# Substitutions in a minibinder against the ribonuclease P protein

The starting design is a helical minibinder of 89 residues, modelled against the protein component of ribonuclease P from Bifidobacterium adolescentis. All structures and binding outcomes described here are computed, not measured.

Target sequence: MERLKSHRDFVAVLKRRRRVSREDIVVHYLMHDDVVTGDTATVQGRRVGLAVSKAVGNAVTRNAVKRRFRVLARKYESLLPESCDIVLRAKPSAARADFLSLEQQMASCFEAVKRKTASRQ

Starting design: MSEEEKKIFEKLLDKLEDRLDEIVKDYKKEKGGKPLTEEEKEKFIEENDSAFKDFVKAFKESGGKLTDDEAEEIQNDVNGPFYVDVYLN

The predicted pose of the binder on its target:
């Protein structure tokens, strides 16, 4: 899974205003097929951006949450559609969630994204 | 990165994040909870980019090294919450 590199790509996901939310995680998503023109329309594969604000905690805490999100997103990326961009947003409560809970939530979110987008293909 | 470079990097990064938080707080205070216009959103992006350039400059002046690709990745990591605040709230 590659990373979102530009602010334009990151913002495009957010402007779509499509998301799946669980107790500690929000997944915003953008299907590449929904983009008619531009660089995103020709991108293959899955790309991820993170949003972990200071509401989650101090720098040590935020880095731990980012690392857990990257590990889990990579582990479960096959549950996502093959050609999409996502933004993983941490709710403040993510700092206190145990890893198993975040794992279950991540998998559930990715399955929901795939389910919600399958009816449009 | 050396241990010294890591400490300097983390200190400067924390300053950057504080500056970005203040930019958002100042605008929210002035708007009184009203939605941002597209022009205001673009101004926020410009202020964010300026703050990030200052961070890169300060880190390089301290002896730190960043490639363009590394700087871009850091910018995206730091800016995620800012983009959420600007474009979703």
């Amino acid at each position: 899974m590659e990373r979102l590199k530009s602010h334009r790509d990151f913002v495009a996901v957010l402007k779509r205003r499509r998301r799946v939310s669980r107790e500690d995680i929000v997944v915003h998503y953008l299907m590449h097929d929904d983009v008619v023109t531009g660089d995103t329309a020709t991108v293959q594969g899955r790309r991820v951006g993170l949003a972990v604000s200071k509401a989650v905690g101090n720098a040590v805490t935020r880095n731990a949450v980012k690392r857990r999100f990257r590990v889990l997103a990579r582990k479960y990326e096959s549950l996502l559609p093959e050609s999409c961009d996502i933004v993983l947003r941490a709710k403040p409560s993510a700092a206190r969630a145990d890893f198993l809970s975040l794992e279950q939530q991540m998998a559930s979110c990715f399955e929901a994204v795939k389910r919600k987008t399958a009816s449009r293909q | 990165m050396s241990e010294e470079e890591k400490k300097i990097f983390e200190k400067l990064l924390d300053k950057l994040e504080d500056r970005l938080d203040e930019i958002v707080k100042d605008y929210k205070k002035e708007k009184g909870g009203k939605p941002l216009t597209e022009e205001e959103k673009e101004k926020f992006i410009e202020e964010n980019d300026s703050a990030f350039k200052d961070f890169v400059k300060a880190f390089k002046e301290s002896g730190g090294k960043l490639t363009d690709d590394e700087a871009e990745e850091i910018q995206n990591d730091v800016n995620g919450p800012f983009y959420v605040d600007v474009y979703l709230n």

Helix 3 of the binder supplies most of the interface, laying P81, Y83, Y87 and L88 across target residues that include A51, F10, V11 and L14. Acidic side chains on helices 1 and 3 pair with target R3, K54, R62 and R70, while helix 2 meets target H7. Each variant is compared with the parent sequence, meaning the best design so far. Residues belong to the binder unless assigned to the target.

## 1. I45->S + D77->F

I45 on helix 2 rests against target H7, and D77 on helix 3 forms a salt bridge with target R70. Predicted binding with this pair worsens. The variant cannot be placed reliably; lost packing, lost charge pairing or both may be responsible.

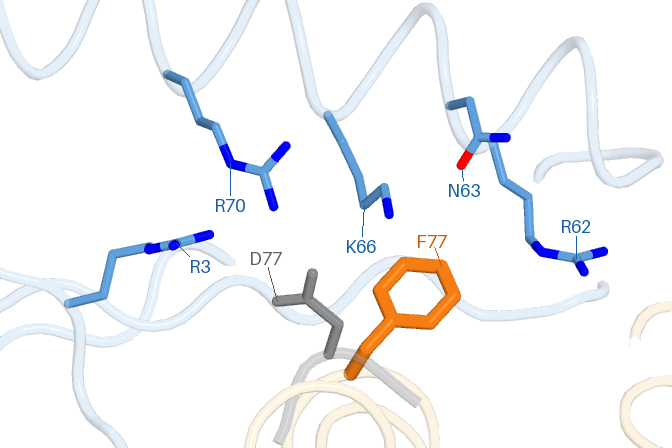
D77->F near target R3, K66 and R70, with the old side chain gray, the new one orange and target residues blue. The close-ups each come from a single predicted structure, whose polar contacts are dashed; a bond that most other predictions lack is treated as absent in the text.

## 2. D77->L

Here only D77, the partner of target R70, changes. The variant's predicted affinity sinks below the parent's. No dependable complex emerges, plausibly because leucine cannot pair with arginine's positive charge.

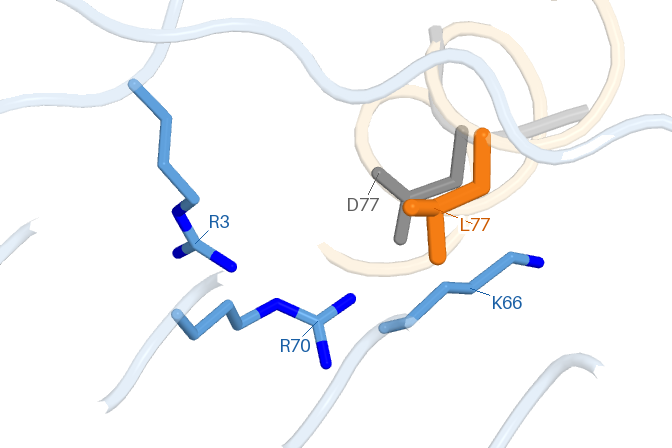
D77->L beside target R3, K66 and R70.

## 3. E38->W + D77->Y + P81->F

E38 on helix 2 grazes target K15, D77 pairs with target R70, and P81 sits against target A51, V52 and S53. Relative to the parent sequence, the combination is predicted to bind worse. Its placement is uncertain. Removing the aspartate may again contribute, as may the added aromatic bulk.

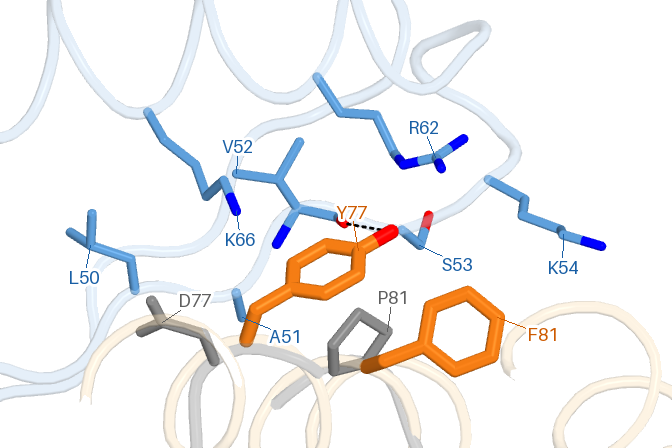
D77->Y + P81->F near target A51, V52, S53 and K66.

## 4. E17->Y + N76->E + V84->I

E17 on helix 1 touches target K54 and pairs with target R62. On helix 3, N76 hydrogen-bonds to the target L4 backbone and touches target K5, while V84 meets target R89. Modelled binding with these substitutions worsens. Without a trustworthy structure, the cause remains unassigned.

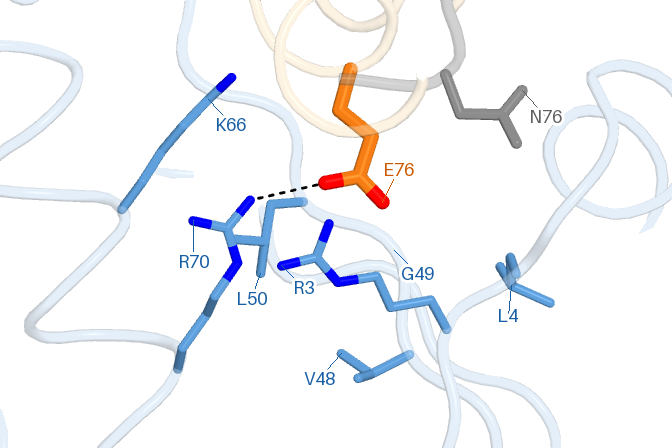
N76->E near target R3, L4, K66 and R70.

## 5. N76->F + Y87->F

N76 contacts target L4 and K5; Y87, late in helix 3, lies against target V11 and K15 and makes a backbone hydrogen bond to target R17. This variant's computed affinity rises above the parent's, and it becomes the parent sequence.

F76 spans target K5, S6 and H7, F87 retains target V11, and L88 takes over the bond to target R17. Broader packing at position 76 may help, but neither substitution is tested alone.

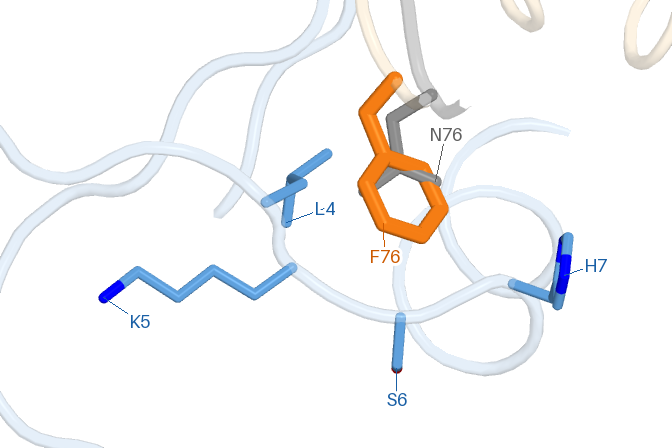
N76->F alongside target L4, K5, S6 and H7.

## 6. E17->I

E17 leans on target K54 and forms a salt bridge with target R62. Relative to the parent sequence, E17->I is expected to bind worse. Isoleucine keeps the packing but loses the bridge, suggesting that charge matters here.

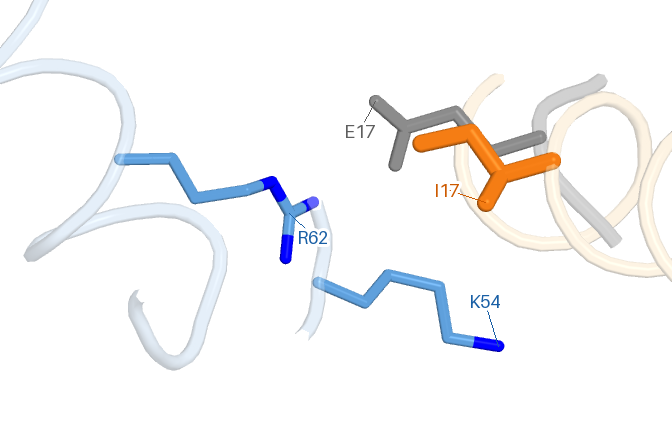
E17->I with target K54 and R62.

## 7. D49->S

D49 on helix 2 both touches and hydrogen-bonds to target H7. Predicted binding with serine worsens sharply. No reliable arrangement is found; serine may be too short, and lack the charge, to hold the histidine.

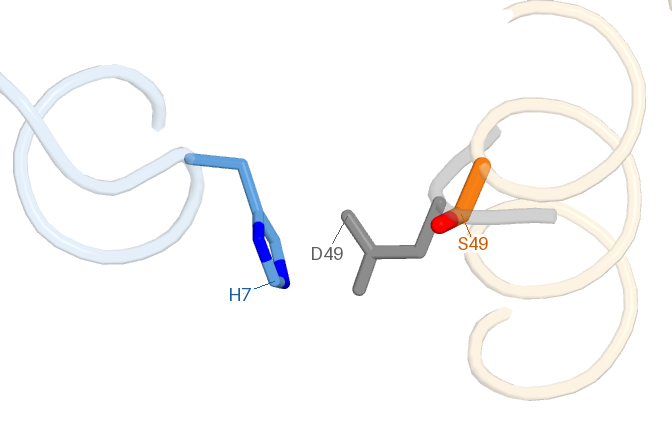
D49->S next to target H7.

## 8. I45->L

I45, which also contacts target H7, is exchanged for its isomer. The variant's modelled affinity exceeds the parent's, and L45 is carried forward. Leucine still meets target H7, while E73 loses its salt bridge to target R3. The different branching may fit better, but the contacts do not explain the gain.

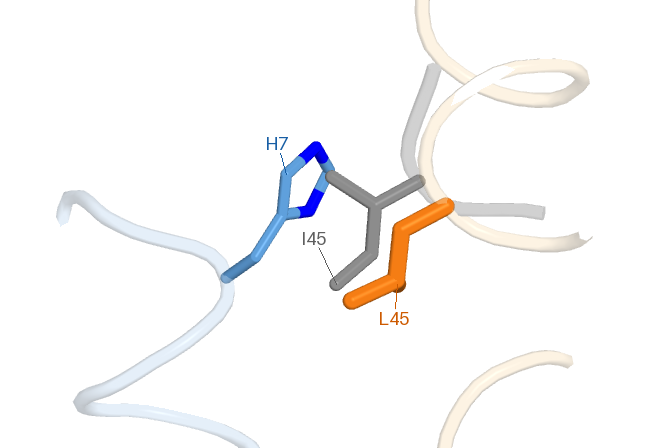
I45->L beside target H7.

## 9. L88->V

L88, near the binder's C terminus, lies against target L14. Relative to the parent sequence, L88->V is predicted to bind far worse. Valine still reaches target L14, and E73 regains its bridge, but D49 leaves target H7 and Y83 loses a hydrogen bond to that histidine. The shorter side chain may shift how the whole binder sits.

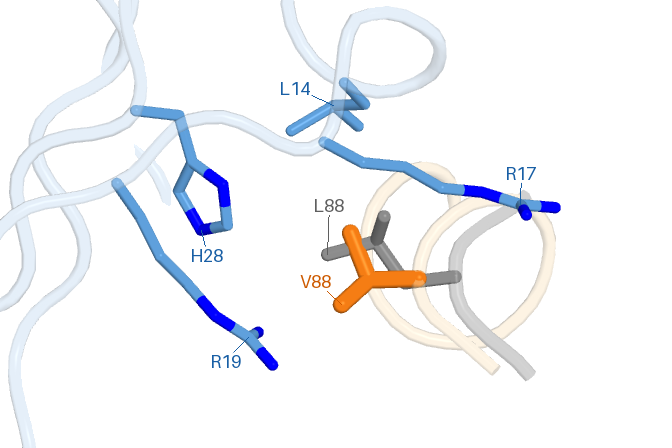
L88->V among target L14, R17, R19 and H28.

## 10. D49->H

Histidine replaces the aspartate that hydrogen-bonds to target H7. Computed binding with D49->H worsens greatly. The complex is poorly defined; a bulkier, largely neutral ring seems unable to replace the carboxylate.

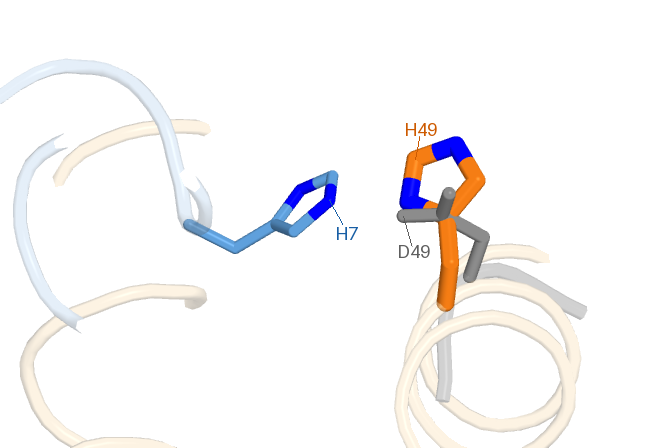
D49->H near target H7.

## 11. D77->K

In the current parent, D77 bridges to target R3 and R70 and has a backbone hydrogen bond with target K66. The variant's predicted affinity sinks far below the parent's. No credible placement results, consistent with repulsion between lysine and this basic cluster.

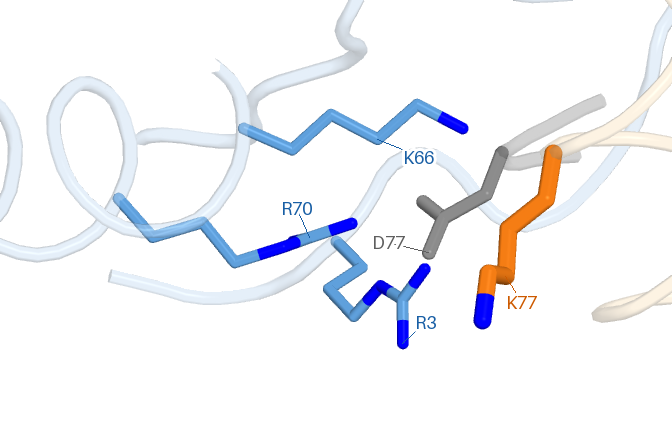
D77->K amid target R3, K66 and R70.

## 12. D69->K

D69 on helix 3 has no persistent target contact. Relative to the parent sequence, this charge reversal is predicted to bind better, and it is retained. K69 makes no lasting contact either, so the interface offers no direct explanation.

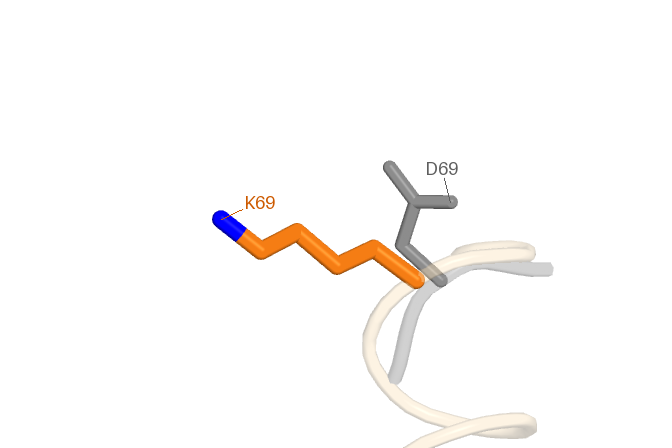
D69->K, with no target residue close enough to show.

## 13. D49->N + F76->Q

D49 hydrogen-bonds to target H7, while F76 covers target K5, S6 and H7. Modelled binding with this pair worsens markedly. N49 disengages, Q76 touches only target K5, and the hydrogen bonds from D77 to target K66 and Y83 to target H7 disappear. Earlier results at position 49 make the missing carboxylate a likely cause.

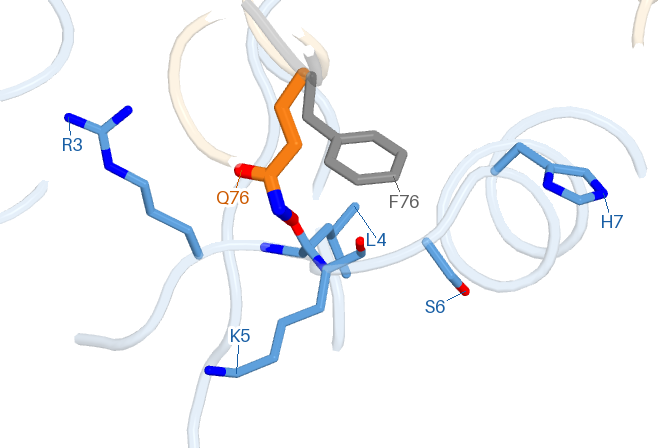
F76->Q along target residues R3 to H7.

## 14. D21->E + D49->F + E73->D

D21 on helix 1 pairs with target K54, D49 holds target H7, and E73 on helix 3 touches target R3. The variant's computed affinity falls far below the parent's. E21 keeps its salt bridge and D73 gains one with target R3, but F49 makes no stable contact. Target H7 also loses F76 packing and the Y83 hydrogen bond, and E72 leaves target K5. Disruption around the histidine probably outweighs the added bridge.

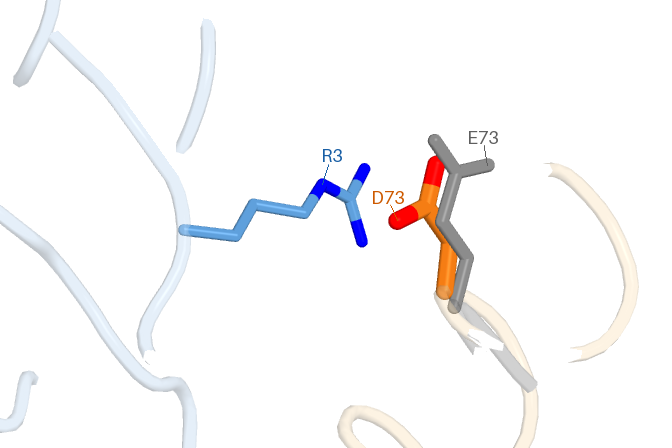
E73->D beside target R3.

## 15. E4->K + L13->V + F76->Q

E4 and L13 on helix 1 lack sustained target contacts, whereas F76 spans target K5, S6 and H7. Relative to the parent sequence, the combination is expected to bind better, and all three substitutions are kept.

Binder K4 and V13 remain unengaged, Q76 meets target K5 and S6, N48 gains contact with target H7, and E72 releases target K5. No single substitution can be credited, although the tolerance of Q76 here further implicates D49->N in variant 13.

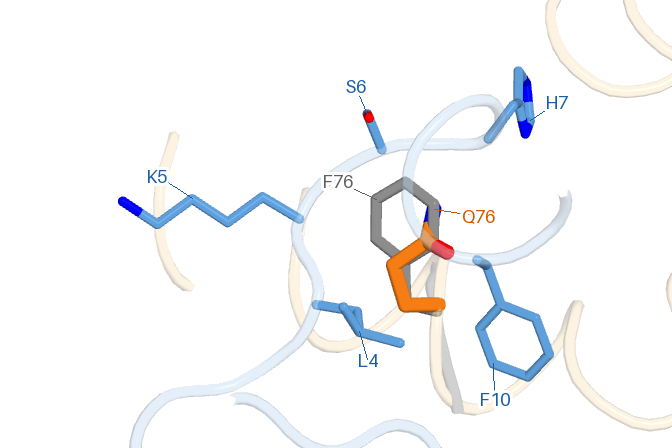
F76->Q with target K5, S6, H7 and F10.

## 16. P81->A

P81 on helix 3 fits against target A51, V52 and S53. Predicted binding with alanine worsens severely. A81 reaches only target S53, while target H7 loses packing from N48 and D49 and its hydrogen bond with Y83. The proline ring may seat the binder in a way that supports these other contacts.

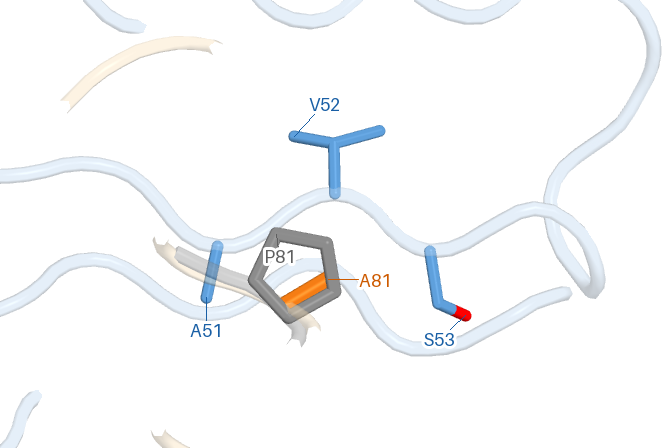
P81->A opposite target A51, V52 and S53.

## 17. D49->F + V84->G

D49 engages target H7, and V84 rests against target L14 and R89. The variant's modelled affinity drops far below the parent's. Its position on the target is unresolved. Losing D49 could suffice, while glycine also removes a nonpolar side chain and tends to destabilize helices.

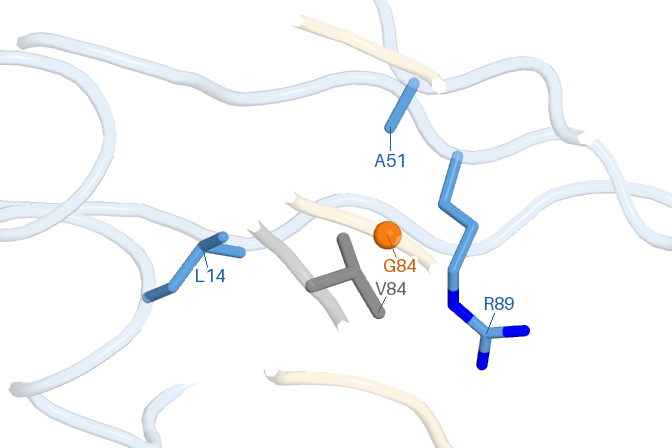
V84->G near target L14, A51 and R89.

## 18. P81->V

Valine replaces the proline lying against target A51, V52 and S53. Relative to the parent sequence, P81->V is predicted to bind far worse. Those local contacts survive, yet N48 and D49 stop packing against target H7, and E73 loses its bridge to target R3. As with alanine, this suggests that proline's shape positions the wider interface.

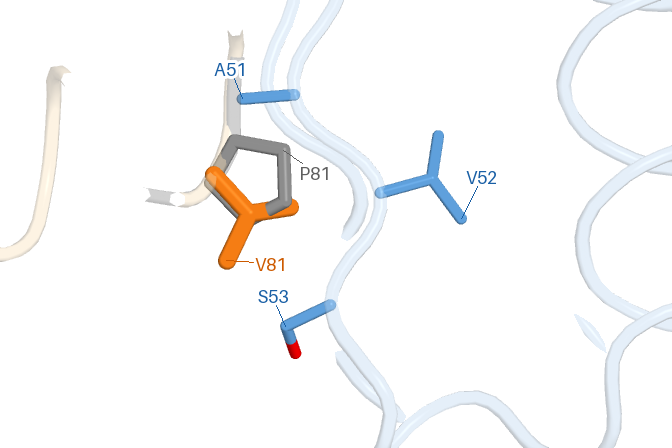
P81->V against target A51, V52 and S53.

## The resulting design and the target's preferences

Variant 15 is the best overall, carrying E4->K + L13->V + I45->L + D69->K + N76->Q + Y87->F relative to the start. It is predicted to bind far better than the starting design, with a confidently modelled interface.

Final sequence: MSEKEKKIFEKLVDKLEDRLDEIVKDYKKEKGGKPLTEEEKEKFLEENDSAFKDFVKAFKESGGKLTDKEAEEIQQDVNGPFYVDVFLN

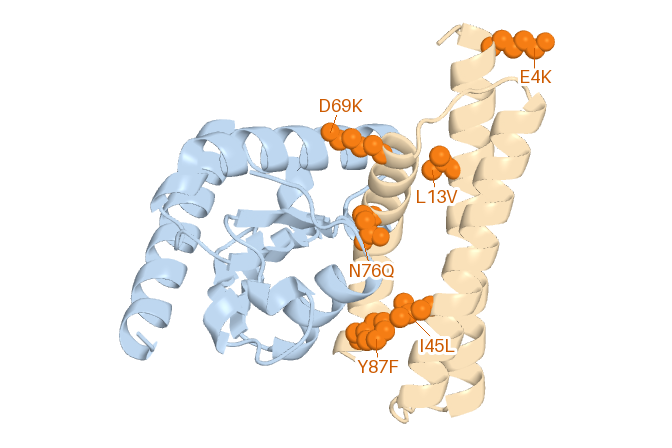
The final complex, with the target pale blue, the binder pale orange and side chains that differ from the start as orange spheres.

The predictions favor acidic side chains facing the target's basic ones, particularly D77 against target R3 and R70, and E17 against target R62. D18 and D21 add bridges to target K54, E38 to target K15, and E73 to target R3. Around target H7, they favor hydrogen bonds from D49 and Y83, with leucine at position 45. Position 76 accommodates phenylalanine or glutamine beside target K5 and S6.

Along helix 3, the favored design presents a nonpolar face: P81 on target A51 to S53, aromatic Y83 and F87 on target V11, and V84 and L88 on target L14. The predictions argue against removing the negative charge at positions 17, 49 or 77, replacing P81, or shortening L88, even when the new side chain preserves local packing.